Reshaping a minibinder on the surface of elongation factor 1-beta

The surface this binder covers is a stretch of beta strands and the target's C-terminal tail, where aromatic and aliphatic side chains lie among charged ones. The target is elongation factor 1-beta from a Candidatus Bathyarchaeota archaeon, possibly a single domain of it.

Target sequence: MKERLVMVQLKIFPENNEVNLEKLKRDITSVLPQTMNIKKIVEEDLAYGYKVLKAFITMPEETEGGTTKLEEIISSVSGVTQVDVELVWRYEF

Starting binder, a helical protein of 69 residues: QNANLSKEERRELARNIFYTVLFNYDEDNSIPEKKTEEAFEVFLKNVRDMSEDEMEEYAKEIIKRIKAQ

Backbone model:
């Protein structure tokens, strides 16, 4: 009965510096299946008014497709141009 | 079981512990990635003979020290 979760640290690139980041965060939250949970999401300044989102999302270690599934889901959100997985680690073991 | 871990398995265990502690204690993600990478390398050098509980406490000490700066 032990939960086996991984934490996925992702960088999410908005299409441009005019994308409403608060709306983007809400849209990302709304598309995730119930097994994938945002634990933290912060904005990072990258250059001259352009910000990216850094997200920390838990999911079951045995999720079919692994992090590729998560990347595909987030990439489908309007206003997202790129998703990079930066780190994955076993969060609860 | 921890006593029977390969070198690679111990490294992965240490990594999981370090980044879990970092996530839990750096709530606003204020520590630069370069600093966390450097801290992880120091952590790895010093946990060779530690139990999981000792690794966790050591990671907390490192993160607290960085956050206090």
């Amino acid at each position: 009965m032990k939960e086996r979760l991984v934490m996925v640290q992702l960088k999410i690139f908005p299409e441009n510096n005019e994308v409403n980041l608060e709306k983007l965060k809400r849209d990302i939250t709304s598309v995730l299946p119930q097994t994938m949970n945002i634990k933290k999401i912060v904005e990072e300044d990258l250059a001259y008014g352009y910000k990216v989102l850094k997200a920390f999302i838990t999911m079951p270690e045995e999720t079919e497709g692994g992090t590729t599934k998560l990347e595909e889901i987030i990439s489908s959100v309007s206003g997202v141009t790129q998703v990079d997985v930066e780190l994955v680690w076993r969060y609860e073991f | 079981q921890n006593a029977n871990l390969s070198k690679e398995e111990r490294r992965e265990l240490a990594r999981n512990i370090f980044y879990t502690v970092l996530f839990n204690y750096d709530e606003d993600n204020s520590i630069p990635e370069k600093k966390t990478e450097e801290a992880f390398e120091v952590f790895l050098k010093n946990v060779r003979d530690m139990s999981e509980d000792e690794m966790e406490e050591y990671a907390k000490e490192i993160i607290k020290r960085i956050k206090a700066q």

The binder's first helix lies across target M7, K39, K40, F56 and the run from L87 to F93, and the following loop reaches K40, V42 and F56. All structures and effects on binding here are computational predictions, not measurements. Each mutant is built on the best design so far, the working design, and compared with it. Changes always refer to binder residues.

What is the net effect of N16→W on binding? Result: a large predicted loss. In the first helix, N16 hydrogen-bonds to the backbone of target R90 and rests against R90 and F93. With tryptophan, the binder cannot be placed with confidence, so the new contacts are unknown. A bulky ring probably suits this polar spot poorly.

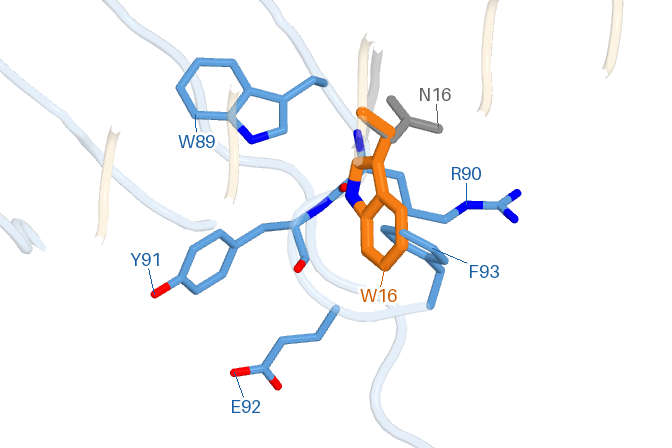
N16→W overlaid on the earlier pose near target W89 to F93, with the old side chain gray, the new one orange and target residues blue. These views use one predicted model apiece and draw its polar contacts as dashes; some don't hold up in repeat predictions, and the text doesn't count them.

Is T36→L harmful or helpful? Result: harmful, according to the prediction. Position 36 is in the second helix, where neither threonine nor leucine keeps in touch with the target. The contacts do not explain the loss.

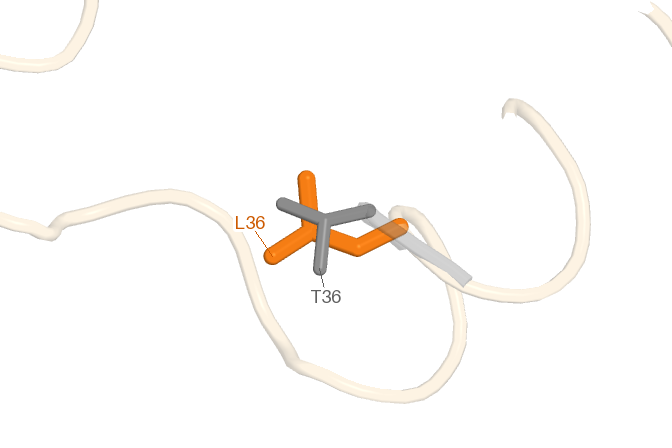
T36→L, with no target residue near enough to show.

Is binding lower or higher after M55→I? Result: predicted to be higher, and I55 joins the working design. Neither side chain at this third-helix position makes lasting contact with the target. The more rigid, branched isoleucine might steady the binder's own fold, but that is a guess.

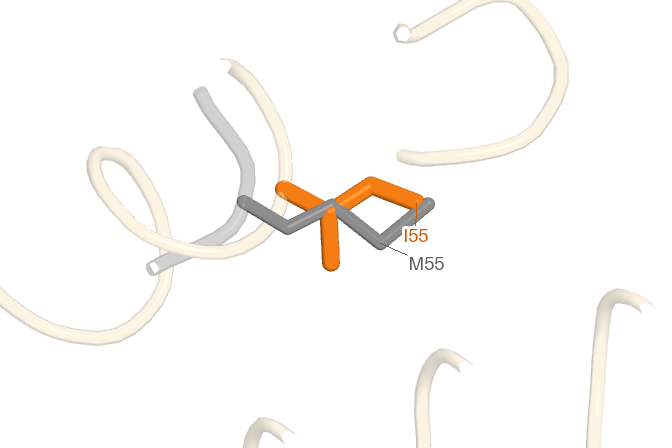
M55→I, with no target residue within range of the view.

What does T20→W do to binding overall? Result: a large computed loss. In the first helix, T20 hydrogen-bonds to target W89 and leans on Y91. Tryptophan still touches Y91 but gives up the bond, while binder F23 loses Y91 and binder N29 loses F56. The large ring seems to cost a polar contact and unsettle the surrounding fit.

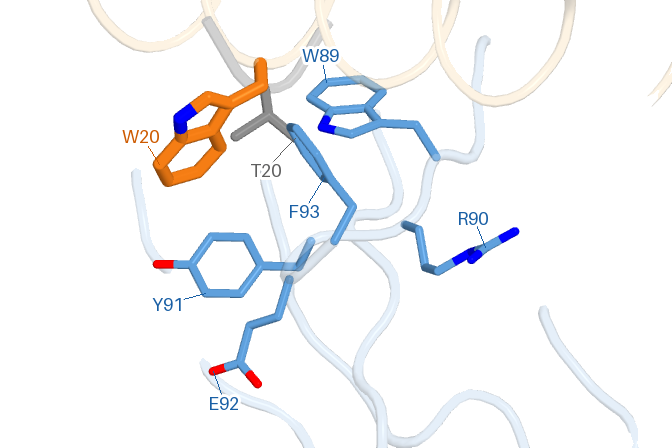
T20→W beside target W89, R90, Y91, E92 and F93.

Does F23→Y hurt or help? Result: neither, in the prediction, so F23 stays. This first-helix ring sits among target M7, K39, K40, F56, W89 and Y91, and tyrosine keeps all but K39. Elsewhere, binder E33 loses a salt bridge with target K54 but also moves away from the like-charged E44. The site appears to tolerate an added hydroxyl on the ring.

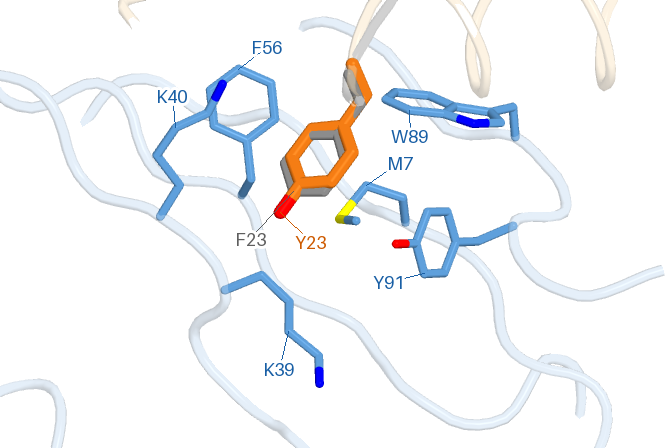
F23→Y among target M7, K39, K40, F56, W89 and Y91.

Does binding fall or rise with F23→M? Result: it is predicted to fall steeply. Methionine still reaches target M7, F56 and W89, and its backbone hydrogen-bonds to K40, but its side chain no longer lies against K39, K40 or Y91. Hydrophobicity alone seems insufficient: a thin, flexible chain covers less of this patch than a flat ring.

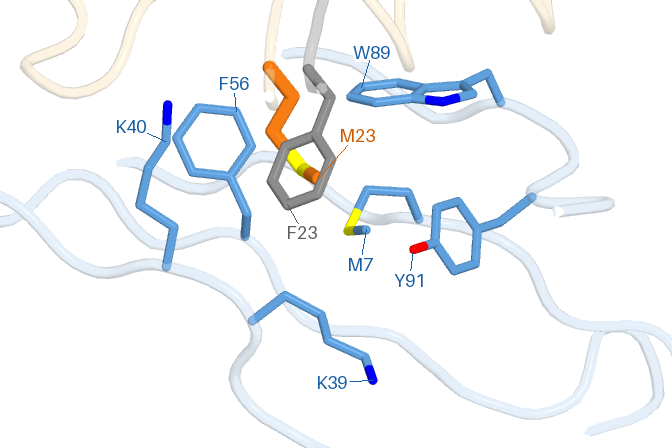
F23→M with target M7, K39, K40, F56, W89 and Y91.

What is the net effect of F23→N? Result: a large modelled loss. No reliable binding arrangement emerges for this mutant. A short, polar amide is probably a poor substitute for a ring that spans target M7, F56, W89 and Y91 and the hydrocarbon stems of the lysines.

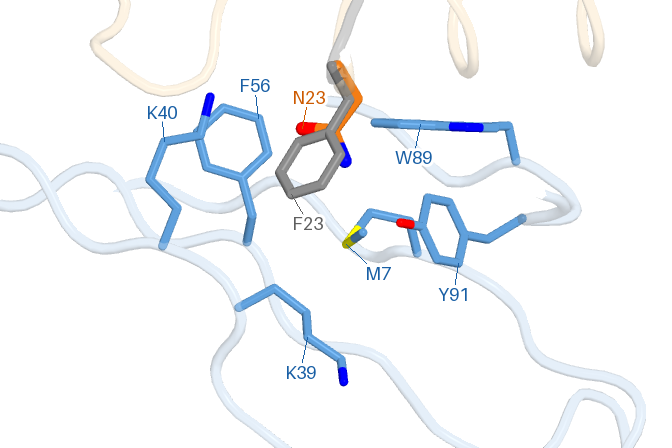
F23→N superimposed on the earlier pose, near target M7, K39, K40, F56, W89 and Y91.

Is Y19→F harmful or helpful? Result: apparently neither, as computed, and Y19 is retained. Both rings reach from the first helix to target L87 and W89, and in the mutant binder T20 also touches F93. The tyrosine hydroxyl looks dispensable.

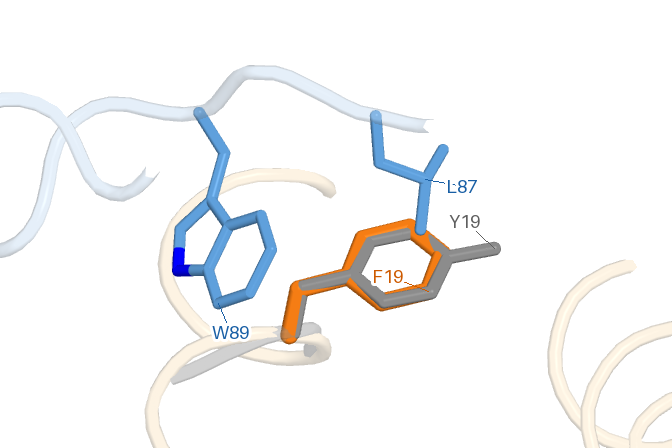
Y19→F against target L87 and W89.

Is binding weaker or stronger after Y19→M? Result: expected to be much weaker. Methionine holds on to target W89 but lets go of L87. Binder E33 also ends up away from the target's acidic E44 and E86, yet any relief from repulsion does not compensate. Since tyrosine and phenylalanine fare alike, the ring is probably what this position needs to bridge L87 and W89.

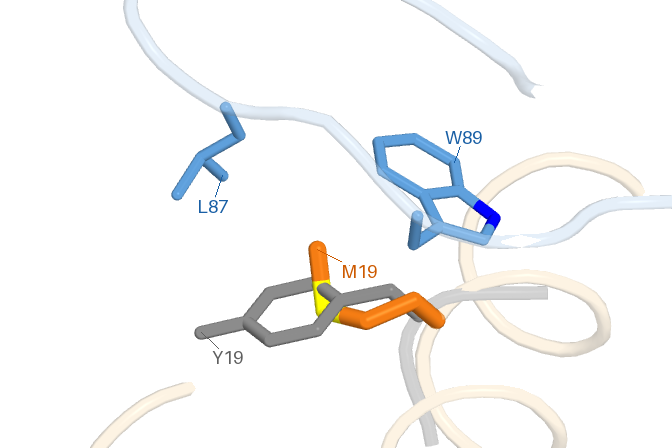
Y19→M next to target L87 and W89.

What is the net effect of T20→N? Result: a predicted gain, and N20 is carried forward. Asparagine preserves threonine's hydrogen bond to target W89 and its contact with Y91, then adds hydrogen bonds to the backbone of R90 and E92. An amide can both donate and accept, which likely suits the exposed backbone of the target's tail.

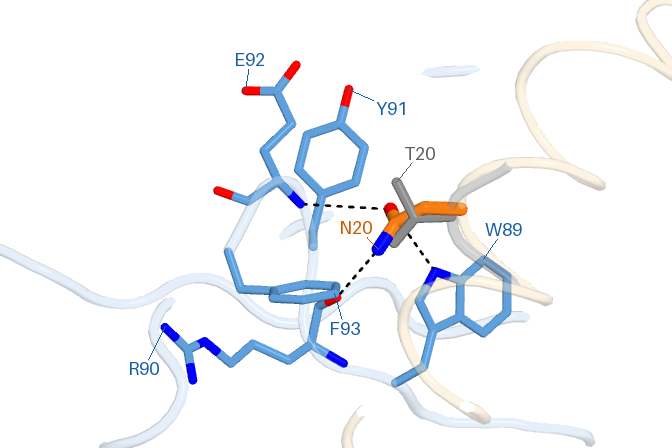
T20→N alongside target W89, R90, Y91, E92 and F93.

Does E33→L hurt or help? Result: it hurts badly in the prediction. E33, in the second helix, sits near the like-charged target E86. Leucine removes that pairing and settles against V42, K54 and F56, but the binder moves as well. Binder L13 leaves target F93, R15 trades its bond to the V88 backbone for contact with W89, and N16 slides from R90 toward Y91 and E92. The new hydrophobic contact may come at the price of the first helix's seating.

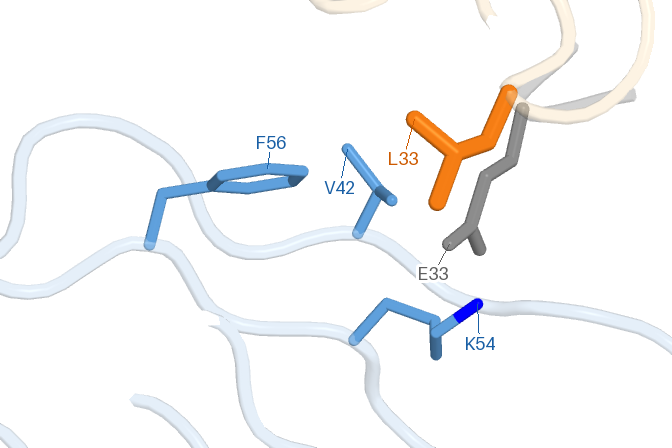
E33→L near target V42, K54 and F56, with the old binder overlaid on the new pose.

Is binding lower or higher after N20→V? Result: computed to be lower. Valine touches target Y91 and E92, but its side chain cannot make asparagine's hydrogen bonds to W89 and the tail backbone. The binder repositions: E12 and R15 meet target W89, L13 and N16 leave F93, and R15 loses its bond to V88. Taken with the threonine and tryptophan results, this suggests position 20 needs a compact hydrogen-bonding group.

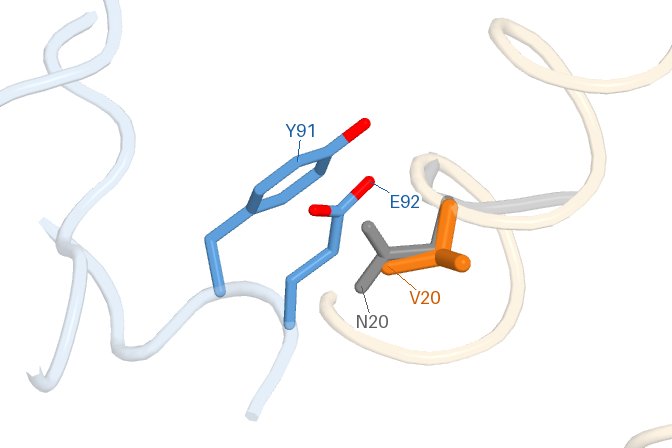
N20→V beside target Y91 and E92, with the old binder superimposed on the new pose.

What does D28→F do to binding overall? Result: a large predicted loss. D28 lies in the loop after the first helix and only grazes target V42. With phenylalanine, the binder's placement becomes uncertain. Aspartate often supports turns, so the loop's shape may be involved, though so slight a contact cannot explain the outcome.

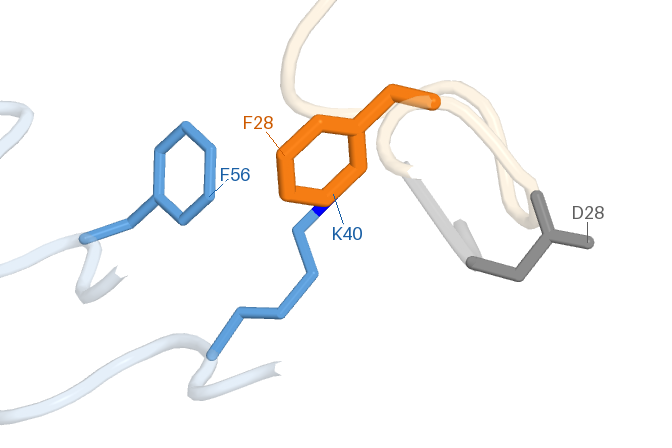
D28→F overlaid on the earlier pose, near target K40 and F56.

Is N29→A harmful or helpful? Result: helpful, by the prediction, and A29 enters the working design. This loop residue rests against target V42 and F56 both before and after the change. Those partners are nonpolar, so a methyl group plausibly suits them better than an amide, which is costly to shield from water.

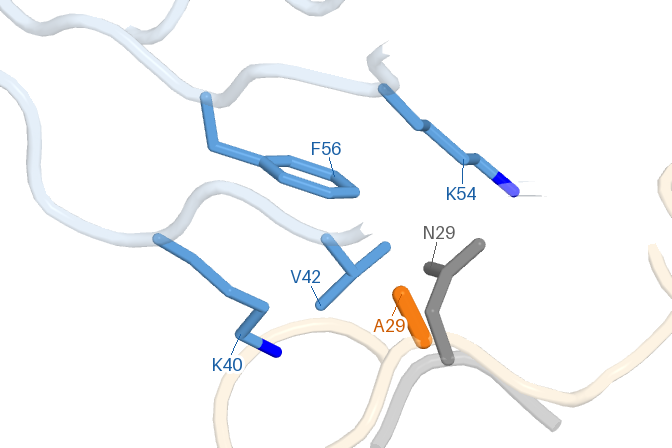
N29→A with target K40, V42, K54 and F56.

Is binding lower or higher with F23→Y, now that N20 and A29 are present? Result: predicted to be essentially the same, and F23 remains. Tyrosine again gives up target K39 while keeping M7, K40, F56, W89 and Y91, along with the backbone hydrogen bond to K40. The two rings seem interchangeable in this setting too.

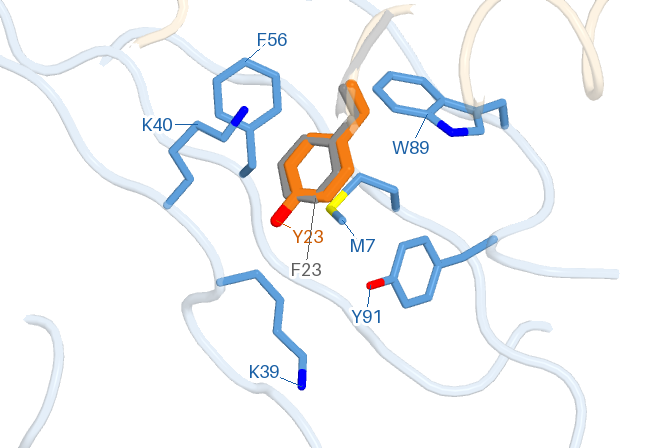
F23→Y surrounded by target M7, K39, K40, F56, W89 and Y91.

What is the net effect of D26→E? Result: a large computed loss, so D26 stays. Either residue hydrogen-bonds to target K40 through its own backbone, and the charge is unchanged, so the contacts offer no explanation. Perhaps the shorter aspartate holds the loop in shape better.

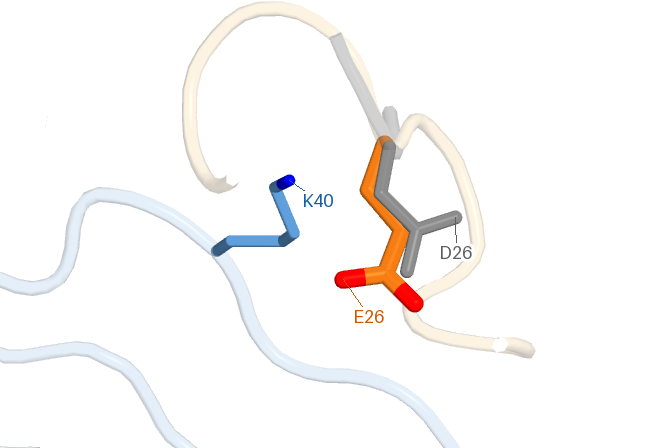
D26→E beside target K40.

The best design overall carries T20→N + N29→A + M55→I. It is predicted to bind far better than the starting binder, and its interface is modelled with confidence.

Final sequence: QNANLSKEERRELARNIFYNVLFNYDEDASIPEKKTEEAFEVFLKNVRDMSEDEIEEYAKEIIKRIKAQ

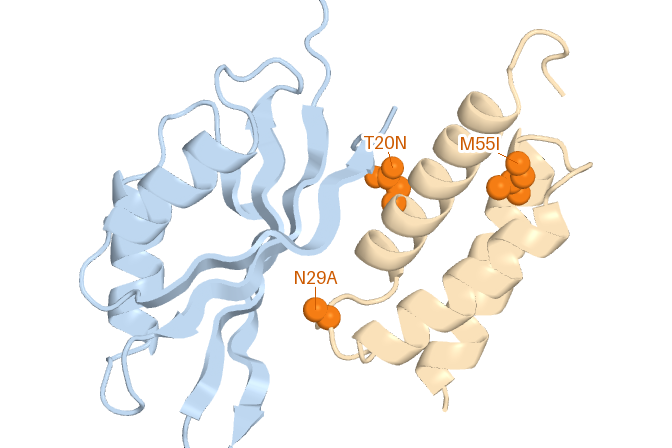
The whole final complex, with the target pale blue, the binder pale orange and the side chains that differ from the start as orange spheres.

For this target, the predictions favor a helix that combines aromatic rings with compact polar groups. Binder positions 19 and 23 each want phenylalanine or tyrosine, the first to bridge target L87 and W89, the second to cover the patch around M7, F56 and Y91. Position 20 does best with asparagine, bonded to W89 and the backbone of R90 and E92. Binder N16 and R15 also bond to the target's backbone, at R90 and V88, while L13 rests on F93. In the loop, the predictions favor aspartate at 26 and 28 and a small nonpolar residue at 29, facing target V42 and F56. Away from the interface, they prefer isoleucine at 55 and threonine at 36.

The predictions argue against tryptophan at 16 or 20, valine at 20, giving up either aromatic ring, and lengthening or enlarging the loop's aspartates. They also disfavor leucine at 33, even though it removes a like-charge pairing. Added hydrophobic contact appears to be a poor trade here when it disturbs the first helix's hold on the target.